Student: The target is a UspA domain-containing protein from Thermococci: MKLLVLIDGSKWSQKAALHAFSIAKRKNAKVILFSVLDRREAKALAFHLSMRSDSLGKIKEFEETIWRETKKSVKEVITTLLELGRREGINCSFKIVEGSAKEEIIKEANSGKYSMVIMGAYGRSGKTRIGSLLEEVVGQIRIPVMIVR

The starting design is a 63-residue minibinder: MIETLRVYRKGDTVVLEAKDENGDIVEIVFPAKYKAGSDSLEYVIYDPEDDDIRDIIKILLEE

Backbone model:
């Protein structure tokens, strides 16, 4: 039994991982911490910041900074969770890919390797489009999806 | 421990809504063509001794 946990660096994704550890401890399951680094999110935020600062010439600079900080945040959360899983005696590993978040999540979830997907109800923003992304992604996943609020 | 609050069909899915040990809501969404054997459902249902909930989910998935 393998559990696929979606990690975006947010506290909601960390809460989802803790739920997966609880299940894995009871069911002797493996936990895979899965993160998609989607550069389009960094690009969108960089454009927004450049518009607010009237600094359109700095879009690439903002994007690179945001991208670097996003990767660092995800790695720190995954490292913390791996250490916690090891202390709890849980078989936990991770997988990080770069690409379209929606496409890579659906592809991994439907690979036939997992019994269930576990995710937080909210993303890094904590607000908008999580419902739309959630419905769109969950509707295309062929295994059960646990949504942790 | 984990308390099942309700099980219902939502479009082509079946949703199990439960309350965890901290009182927080957890939802498990079963896709329309998920073929659940009894063993598979035991891994995803928080209360494995609740045979009635497992049977309800199987019935709803077969609609």
């Amino acid at each position: 039994m393998k559990l696929l946990v979606l990690i975006d660096g947010s506290k909601w994704s960390q809460k989802a991982a803790l739920h997966a550890f609880s299940i894995a401890k009871r069911k002797n399951a493996k936990v895979i911490l899965f993160s998609v680094l989607d550069r389009r999110e960094a690009k969108a935020l960089a454009f927004h910041l450049s518009m607010r600062s009237d600094s359109l010439g700095k879009i690439k600079e903002f994007e690179e900074t945001i991208w670097r900080e996003t990767k660092k945040s995800v790695k720190e959360v995954i490292t913390t969770l791996l250490e916690l899983g090891r202390r709890e005696g849980i078989n936990c590993s991770f997988k990080i890919v770069e690409g379209s978040a929606k496409e890579e999540i659906i592809k991994e979830a439907n690979s036939g390797k997992y019994s269930m997907v576990i995710m937080g109800a909210y993303g890094r923003s904590g607000k908008t489009r999580i419902g739309s992304l959630l419905e769109e992604v969950v509707g295309q996943i062929r295994i059960p999806v646990m949504i942790v609020r | 421990m984990i308390e099942t609050l309700r099980v219902y069909r939502k479009g082509d899915t079946v949703v199990l809504e439960a309350k965890d040990e901290n009182g927080d809501i957890v939802e498990i969404v079963f896709p329309a063509k998920y073929k659940a054997g009894s063993d598979s459902l035991e891994y995803v249902i928080y209360d494995p001794e609740d045979d009635d909930i497992r049977d309800i989910i199987k019935i709803l998935l077969e609609e």

Where do they meet?

Tutor: The binder's third strand pairs with a target strand, making backbone hydrogen bonds to the target's Val145, Ile147 and Arg149. Its side chains cover target Val138, Pro144 and Met146, and the binder also reaches Lys15, His19 and Ile23 on a target helix. All structures and outcomes here are computed predictions, untested by experiment.

Student: What happens with E27D and V29N, both in that third strand?

Tutor: Binder Glu27 pairs with target Ile147 and forms a salt bridge to Arg149; binder Val29 pairs with target Val145 and touches Val138. The variant ranks worse, with no reliable placement. Polar asparagine may suit that hydrophobic spot poorly, but either edit could be responsible.

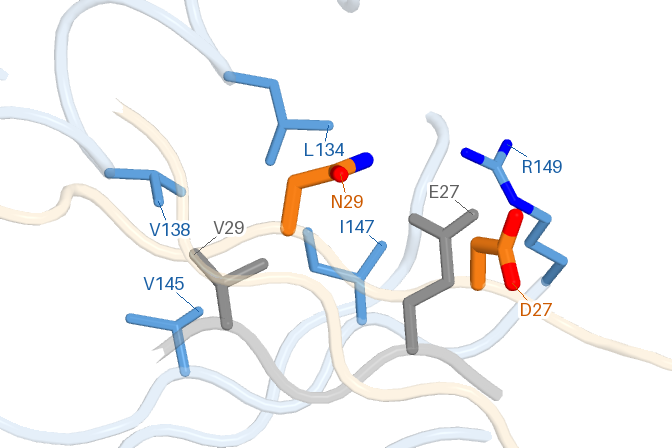
V29N and E27D overlaid on the earlier pose near target Val138 and Arg149, with old side chains gray, new ones orange and target residues blue. Here and below, any dashes link polar atoms that lie close in one sampled model; the text counts only contacts that most of the models share.

Student: And the loop edits E42T and Y46F?

Tutor: Binder Glu42 grazes target Lys27, and binder Tyr46 rests on target Ile23. The predicted effect is negative, and the pose becomes uncertain. Losing the charge or the hydroxyl might matter.

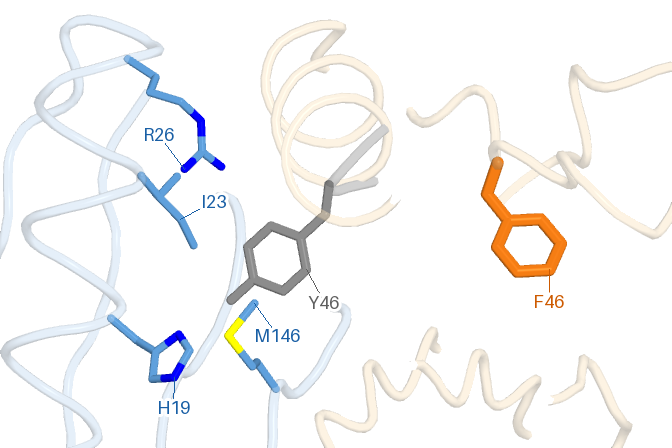
Y46F overlaid on the earlier pose near target Ile23 and Arg26.

Student: How about Y34F with P48H, also in loops?

Tutor: Binder Tyr34 lies against target Pro144, while binder Pro48 has no lasting contact. The ranking is essentially unchanged, so the starting design remains the incumbent. In a shifted pose, binder His48 meets target Met1 and binder Asp47 meets target Ser115, but the new Phe34 disengages. Gains and losses may cancel.

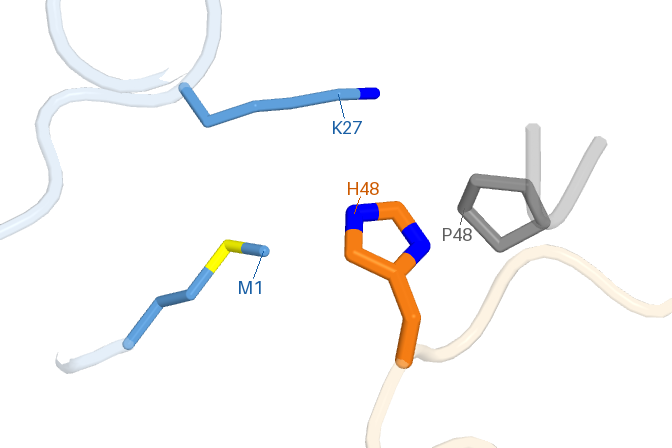
P48H near target Met1 and Lys27, with the old binder overlaid on the new pose.

Student: What do P31V and V44T do?

Tutor: Binder Pro31, in the third strand, touches target Arg142 and Ile143; binder Val44, in a loop, touches target Met116. This variant comes out behind in the prediction and lacks a dependable pose. Altered backbone shape or added polarity could each contribute.

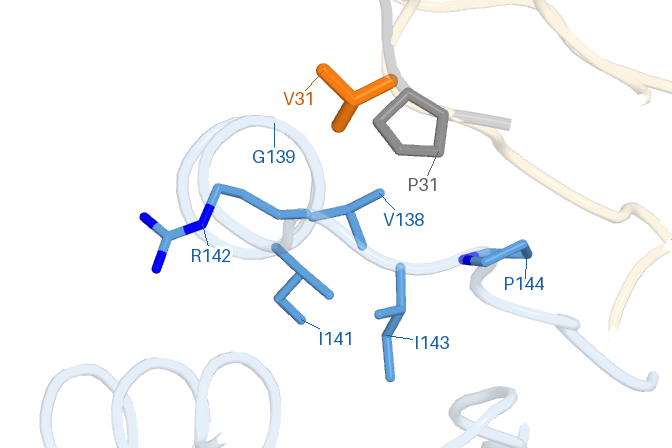
P31V beside target Arg142, Ile143 and Pro144.

Student: And P31L alone?

Tutor: It replaces the same proline against target Arg142 and Ile143, and it ranks worse, again without a trustworthy pose. Leucine is hydrophobic too, so proline's compact, rigid ring is probably what suits this target loop.

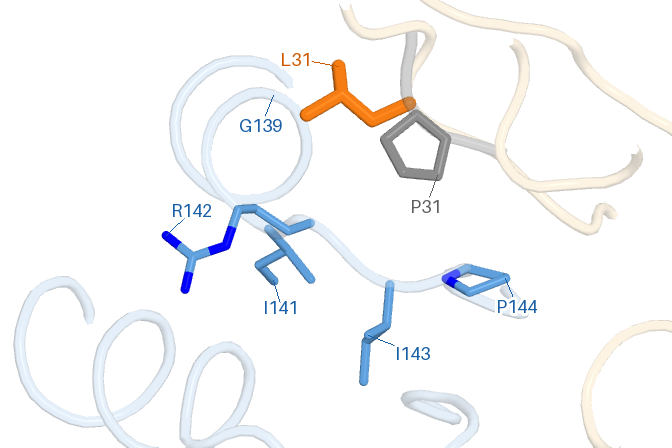
P31L beside target Arg142 and Ile143.

Student: What about I2L with V26I?

Tutor: Binder Ile2, in a loop, makes no steady contact; binder Val26, in the third strand, touches target Met146. The variant ranks better and becomes the incumbent. Ile26 now spans target His19, Met146 and Val148, binder Leu2 brushes that histidine, and binder Leu60 gains target Ile23. The extra carbon at position 26 plausibly fills space between the target's helix and strand, though neither edit is tested alone.

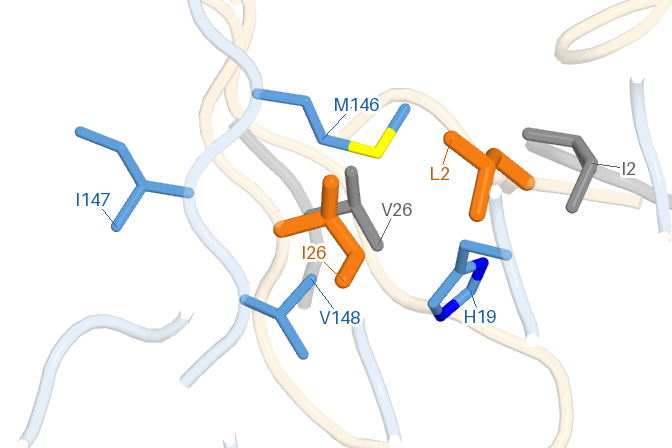
V26I and I2L with target His19, Met146 and Val148.

Student: From there, how do I26T and I28V fare?

Tutor: Binder Ile26 has those same contacts, and its strand neighbour Ile28 also lies on target Met146. The predicted effect is strongly negative, leaving no credible placement. Both edits shrink side chains and one adds a hydroxyl, which likely leaves this hydrophobic patch poorly covered.

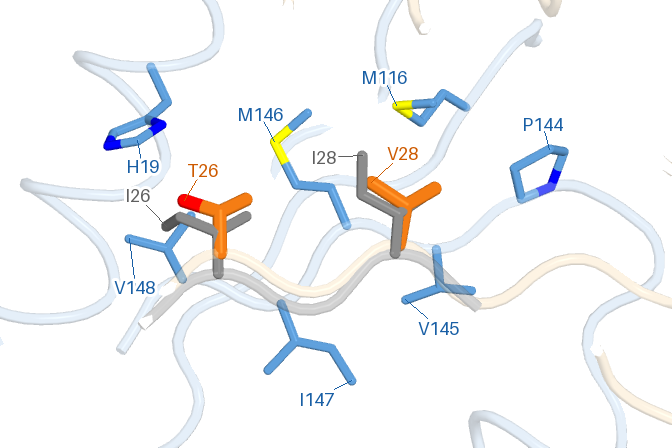
I26T and I28V near target His19, Met146 and Val148.

Student: What of E27Y with D52E?

Tutor: Binder Glu27 has its salt bridge to target Arg149. Asp52, in the binder's helix, touches target Met1 and hydrogen-bonds to Ser115. The pair ranks worse. Tyr27 keeps the backbone pairing, lies on target Ile147 and Arg149 and hydrogen-bonds to the arginine, while binder Glu52 has no stable contact. The new packing may not repay the lost charge pair and helix contacts.

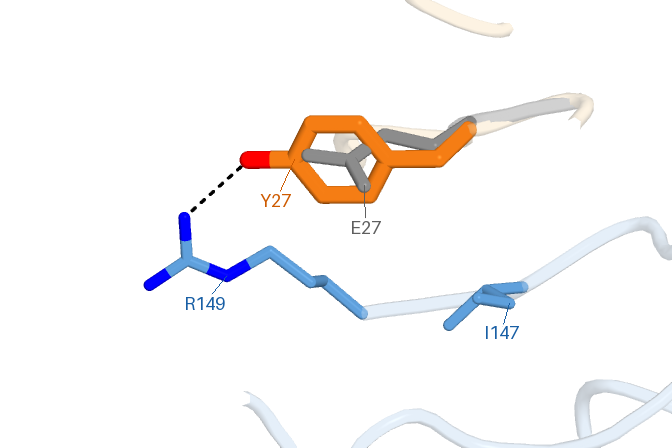
E27Y beside target Ile147 and Arg149.

Student: And E27D together with V29F?

Tutor: The old side chains meet target Arg149 and Val138, respectively. The prediction puts this variant behind. Binder Asp27 keeps the salt bridge and Phe29 adds contact with target Ile147, but binder Lys10 loses its salt bridge to target Glu135. Perhaps the bulky ring disturbs that edge of the interface.

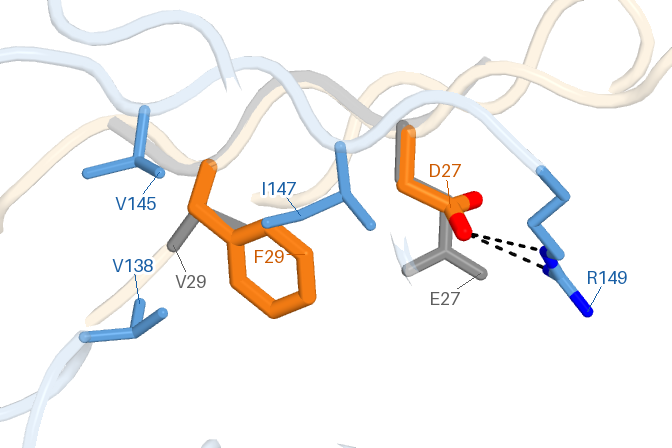
V29F and E27D with target Val138, Ile147 and Arg149.

Student: What does I53V do in the binder's helix?

Tutor: Ile53 contacts target Ser115, Met116 and Pro144. The predicted effect is positive, and the edit is carried forward. Of those partners, Val53 retains only Pro144, so the contacts don't explain the gain. A smaller side chain might let the helix settle more comfortably.

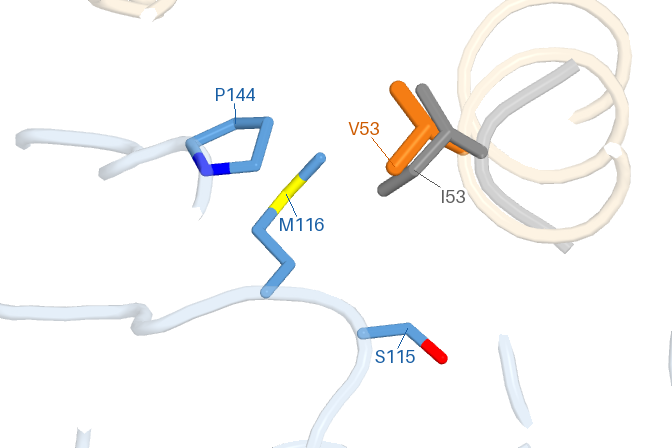
I53V near target Ser115, Met116 and Pro144.

Student: How about I26L and K33E?

Tutor: Binder Ile26 covers target His19, Met146 and Val148, and Lys33, in a binder loop, just reaches target Arg142. The variant ranks worse. Glu33 gains a salt bridge to that arginine, but Leu26 loses target Met146. Isoleucine's shape, with branching that favors strands, may be worth more than the added charge pair.

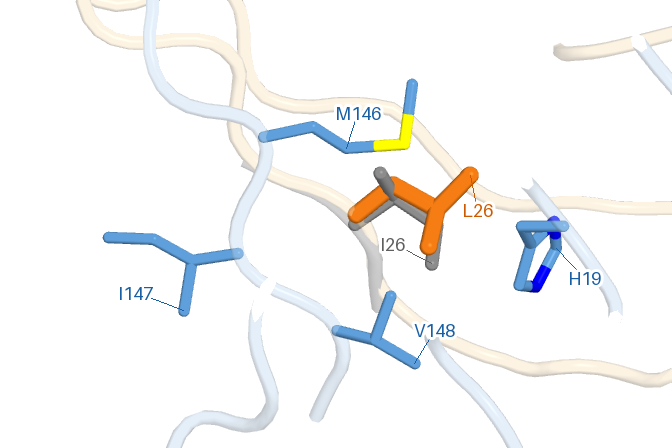
I26L among target His19, Met146 and Val148.

Student: What if E27D comes with P48V?

Tutor: Binder Glu27 still engages target Ile147 and Arg149, and binder Pro48 has no regular partner. This combination comes out ahead in the prediction and is the new incumbent. Asp27 preserves the backbone bond and salt bridge, and Val48 adds no steady contact, so the cause is unclear. It does suggest that the earlier E27D variants suffer mainly from their edits at binder position 29.

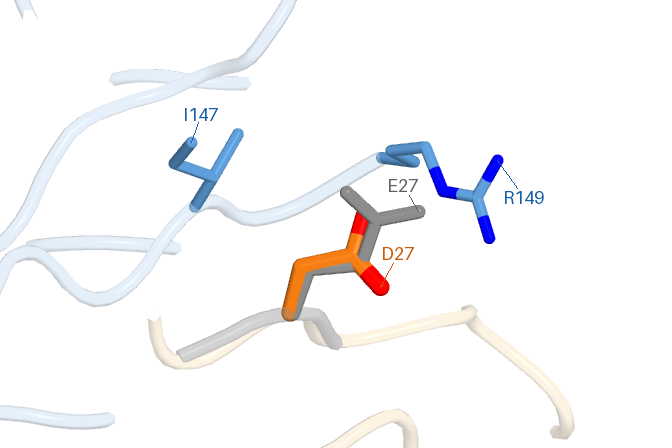
E27D beside target Ile147 and Arg149.

Student: And P31W?

Tutor: Binder Pro31 here nestles against target Arg142, Ile143 and Pro144. The variant ranks far worse and cannot be placed with confidence. Tryptophan is probably too large there, and it gives up proline's backbone restraint.

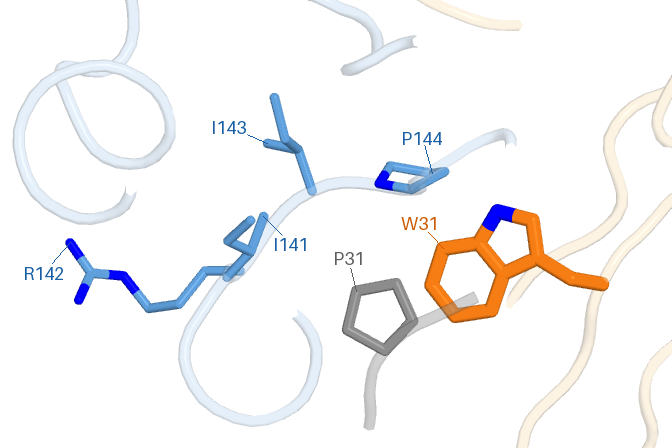
P31W overlaid on the earlier pose near target Arg142, Ile143 and Pro144.

Student: What follows from F30I with K35V?

Tutor: Phe30, in the binder's third strand, rests on target Pro144; binder Lys35, in a loop, has no consistent contact. The predicted effect is positive, and both edits join the incumbent. Ile30 only skims that proline, and Val35 stays unengaged. Binder Tyr34 and Asp52 gain packing against target Ile143 and Ser115, respectively, while binder Pro31 and Ile56 lose target Arg142 and Leu3. Removing the ring may let neighbours resettle, but neither edit can take sole credit.

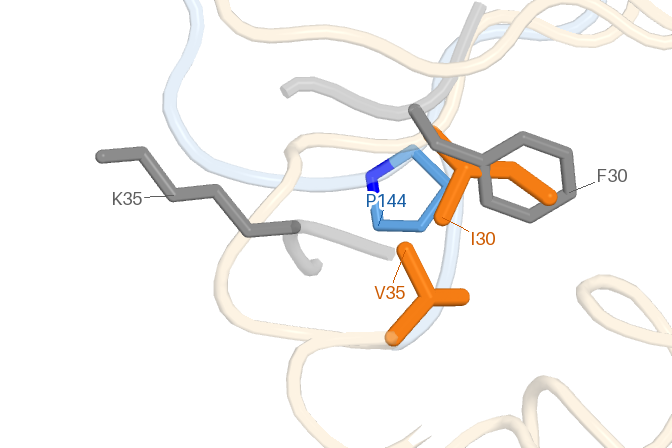
F30I and K35V with target Pro144.

Student: How do T13K and N22D compare?

Tutor: Neither Thr13, in the binder's second strand, nor its loop residue Asn22 steadily touches the target. The variant comes out level, and the incumbent stays. Binder Lys13 reaches target Gly139, and binder Asp22 and Asp20 form salt bridges to target Lys15. Such contacts may add little if water competes for them.

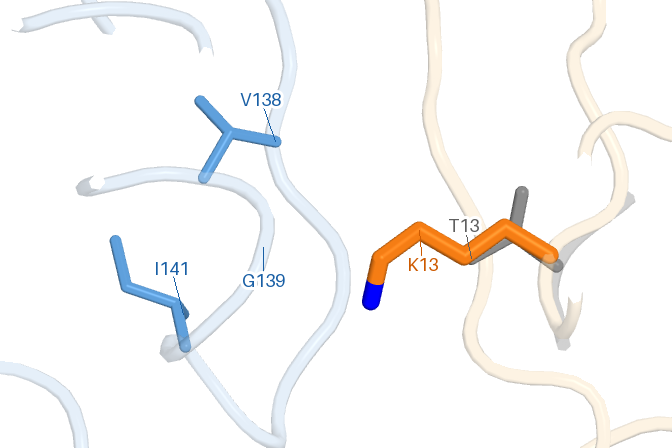
T13K near target Val138, Gly139 and Ile141.

Student: What about P31N with I59R?

Tutor: Binder Pro31 sits against target Ile143 and Pro144. Ile59, in the binder's helix, contacts target Ile23, Arg26 and Lys27. The variant falls far behind in the prediction. The pose moves: Asn31 hydrogen-bonds to the target backbone at Val138, Gly139 and Ile141, binder Arg59 finds no steady partner, and binder Tyr34 trades target Ile143 and Pro144 for Arg142. Losing proline likely hurts, and the target's Arg26 and Lys27 may repel the new arginine.

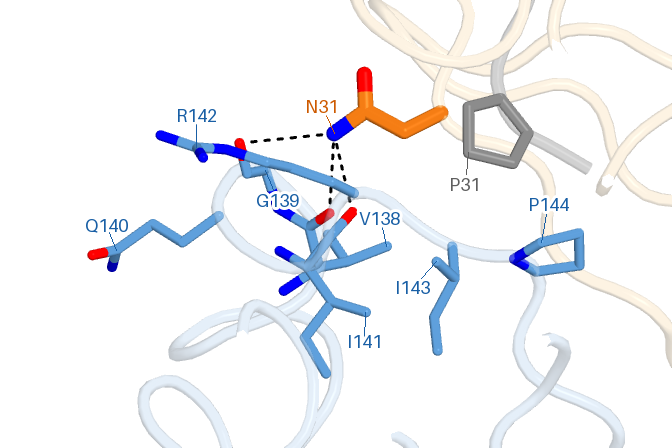
P31N along the target stretch from Val138 to Pro144.

Student: And E17D with I25V?

Tutor: Glu17, in the binder's second strand, lightly touches target Arg149, which binder Ile25 holds through packing and a backbone hydrogen bond. The predicted effect is negative. Val25 keeps those interactions, but Asp17 loses touch, and binder Asp20 lets go of target His19. The shorter side chains may loosen this end of the sheet.

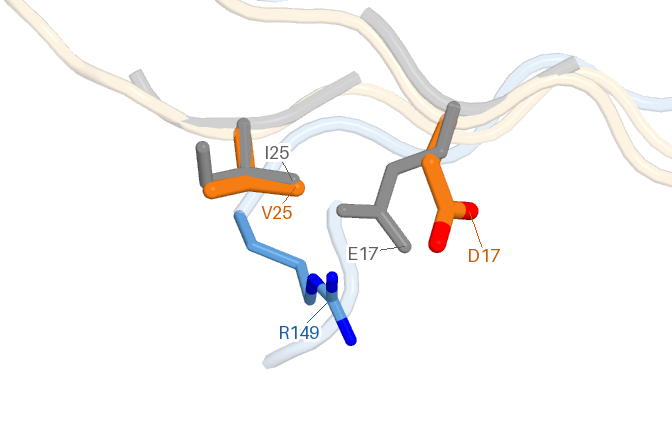
I25V and E17D around target Arg149.

Student: What does T13K do by itself?

Tutor: Binder Thr13 has no persistent contact, and replacing it leaves the ranking about the same, so the edit is not kept. Lys13 again meets target Gly139, and binder Asp55 gains packing against target Lys27. These additions seem too peripheral to matter.

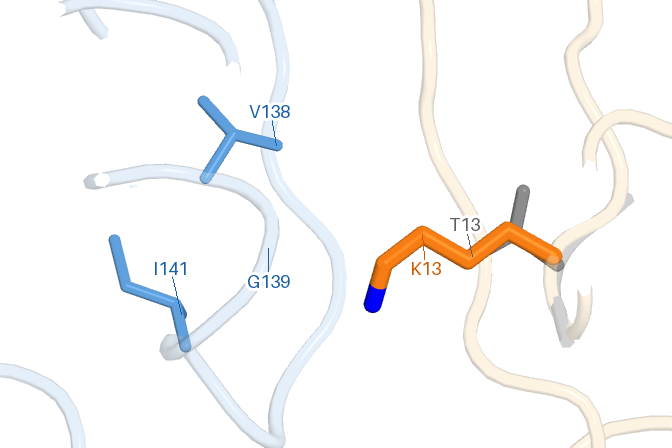
T13K beside target Gly139 and Ile141.

Student: Which design is best overall?

Tutor: The incumbent carrying I2L, V26I, E27D, F30I, K35V, P48V and I53V. It ranks far better than the start, with a confidently predicted interface. Its sequence is: MLETLRVYRKGDTVVLEAKDENGDIIDIVIPAKYVAGSDSLEYVIYDVEDDDVRDIIKILLEE

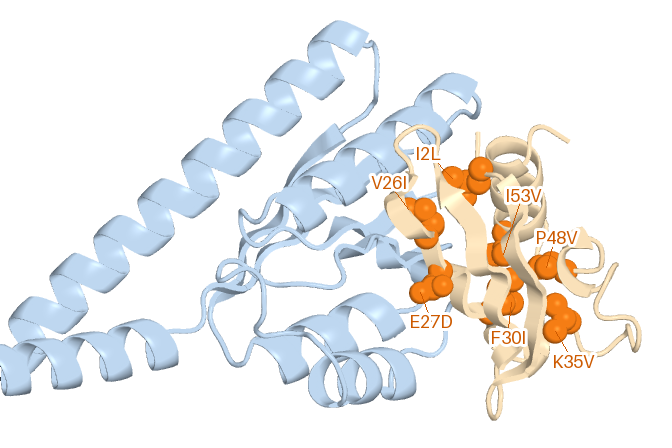
The whole final complex, with the target pale blue, the binder pale orange and side chains that differ from the start as orange spheres.

Student: So what does this target want from a binder?

Tutor: The predictions favor a strand whose positions 25, 27 and 29 pair with the target backbone at Arg149, Ile147 and Val145. Along it, they favor isoleucines at 26 and 28 over target Met146, an acidic residue at 27 facing target Arg149, valine at 29 against target Val138, and proline at 31 beside target Ile143 and Pro144, where binder Tyr34 also rests.

In the favored model, the binder's helix lays hydrophobic Ile56, Ile59 and Leu60 around target Ile23, with valine preferred to isoleucine at binder position 53. Polar contacts complete the interface: binder Lys10 with target Glu135, binder Asp20 with target His19, and binder Asp24, Asp52 and Asp55 with target Lys15, Ser115 and Lys27, respectively.

The clearest thing to avoid is replacing binder Pro31. Paired edits also argue, less directly, against smaller or polar residues at binder positions 26 and 28, a polar or bulky one at 29, and a positive charge at 59. The predictions favor a close fit along the paired strand over extra contacts at the rim.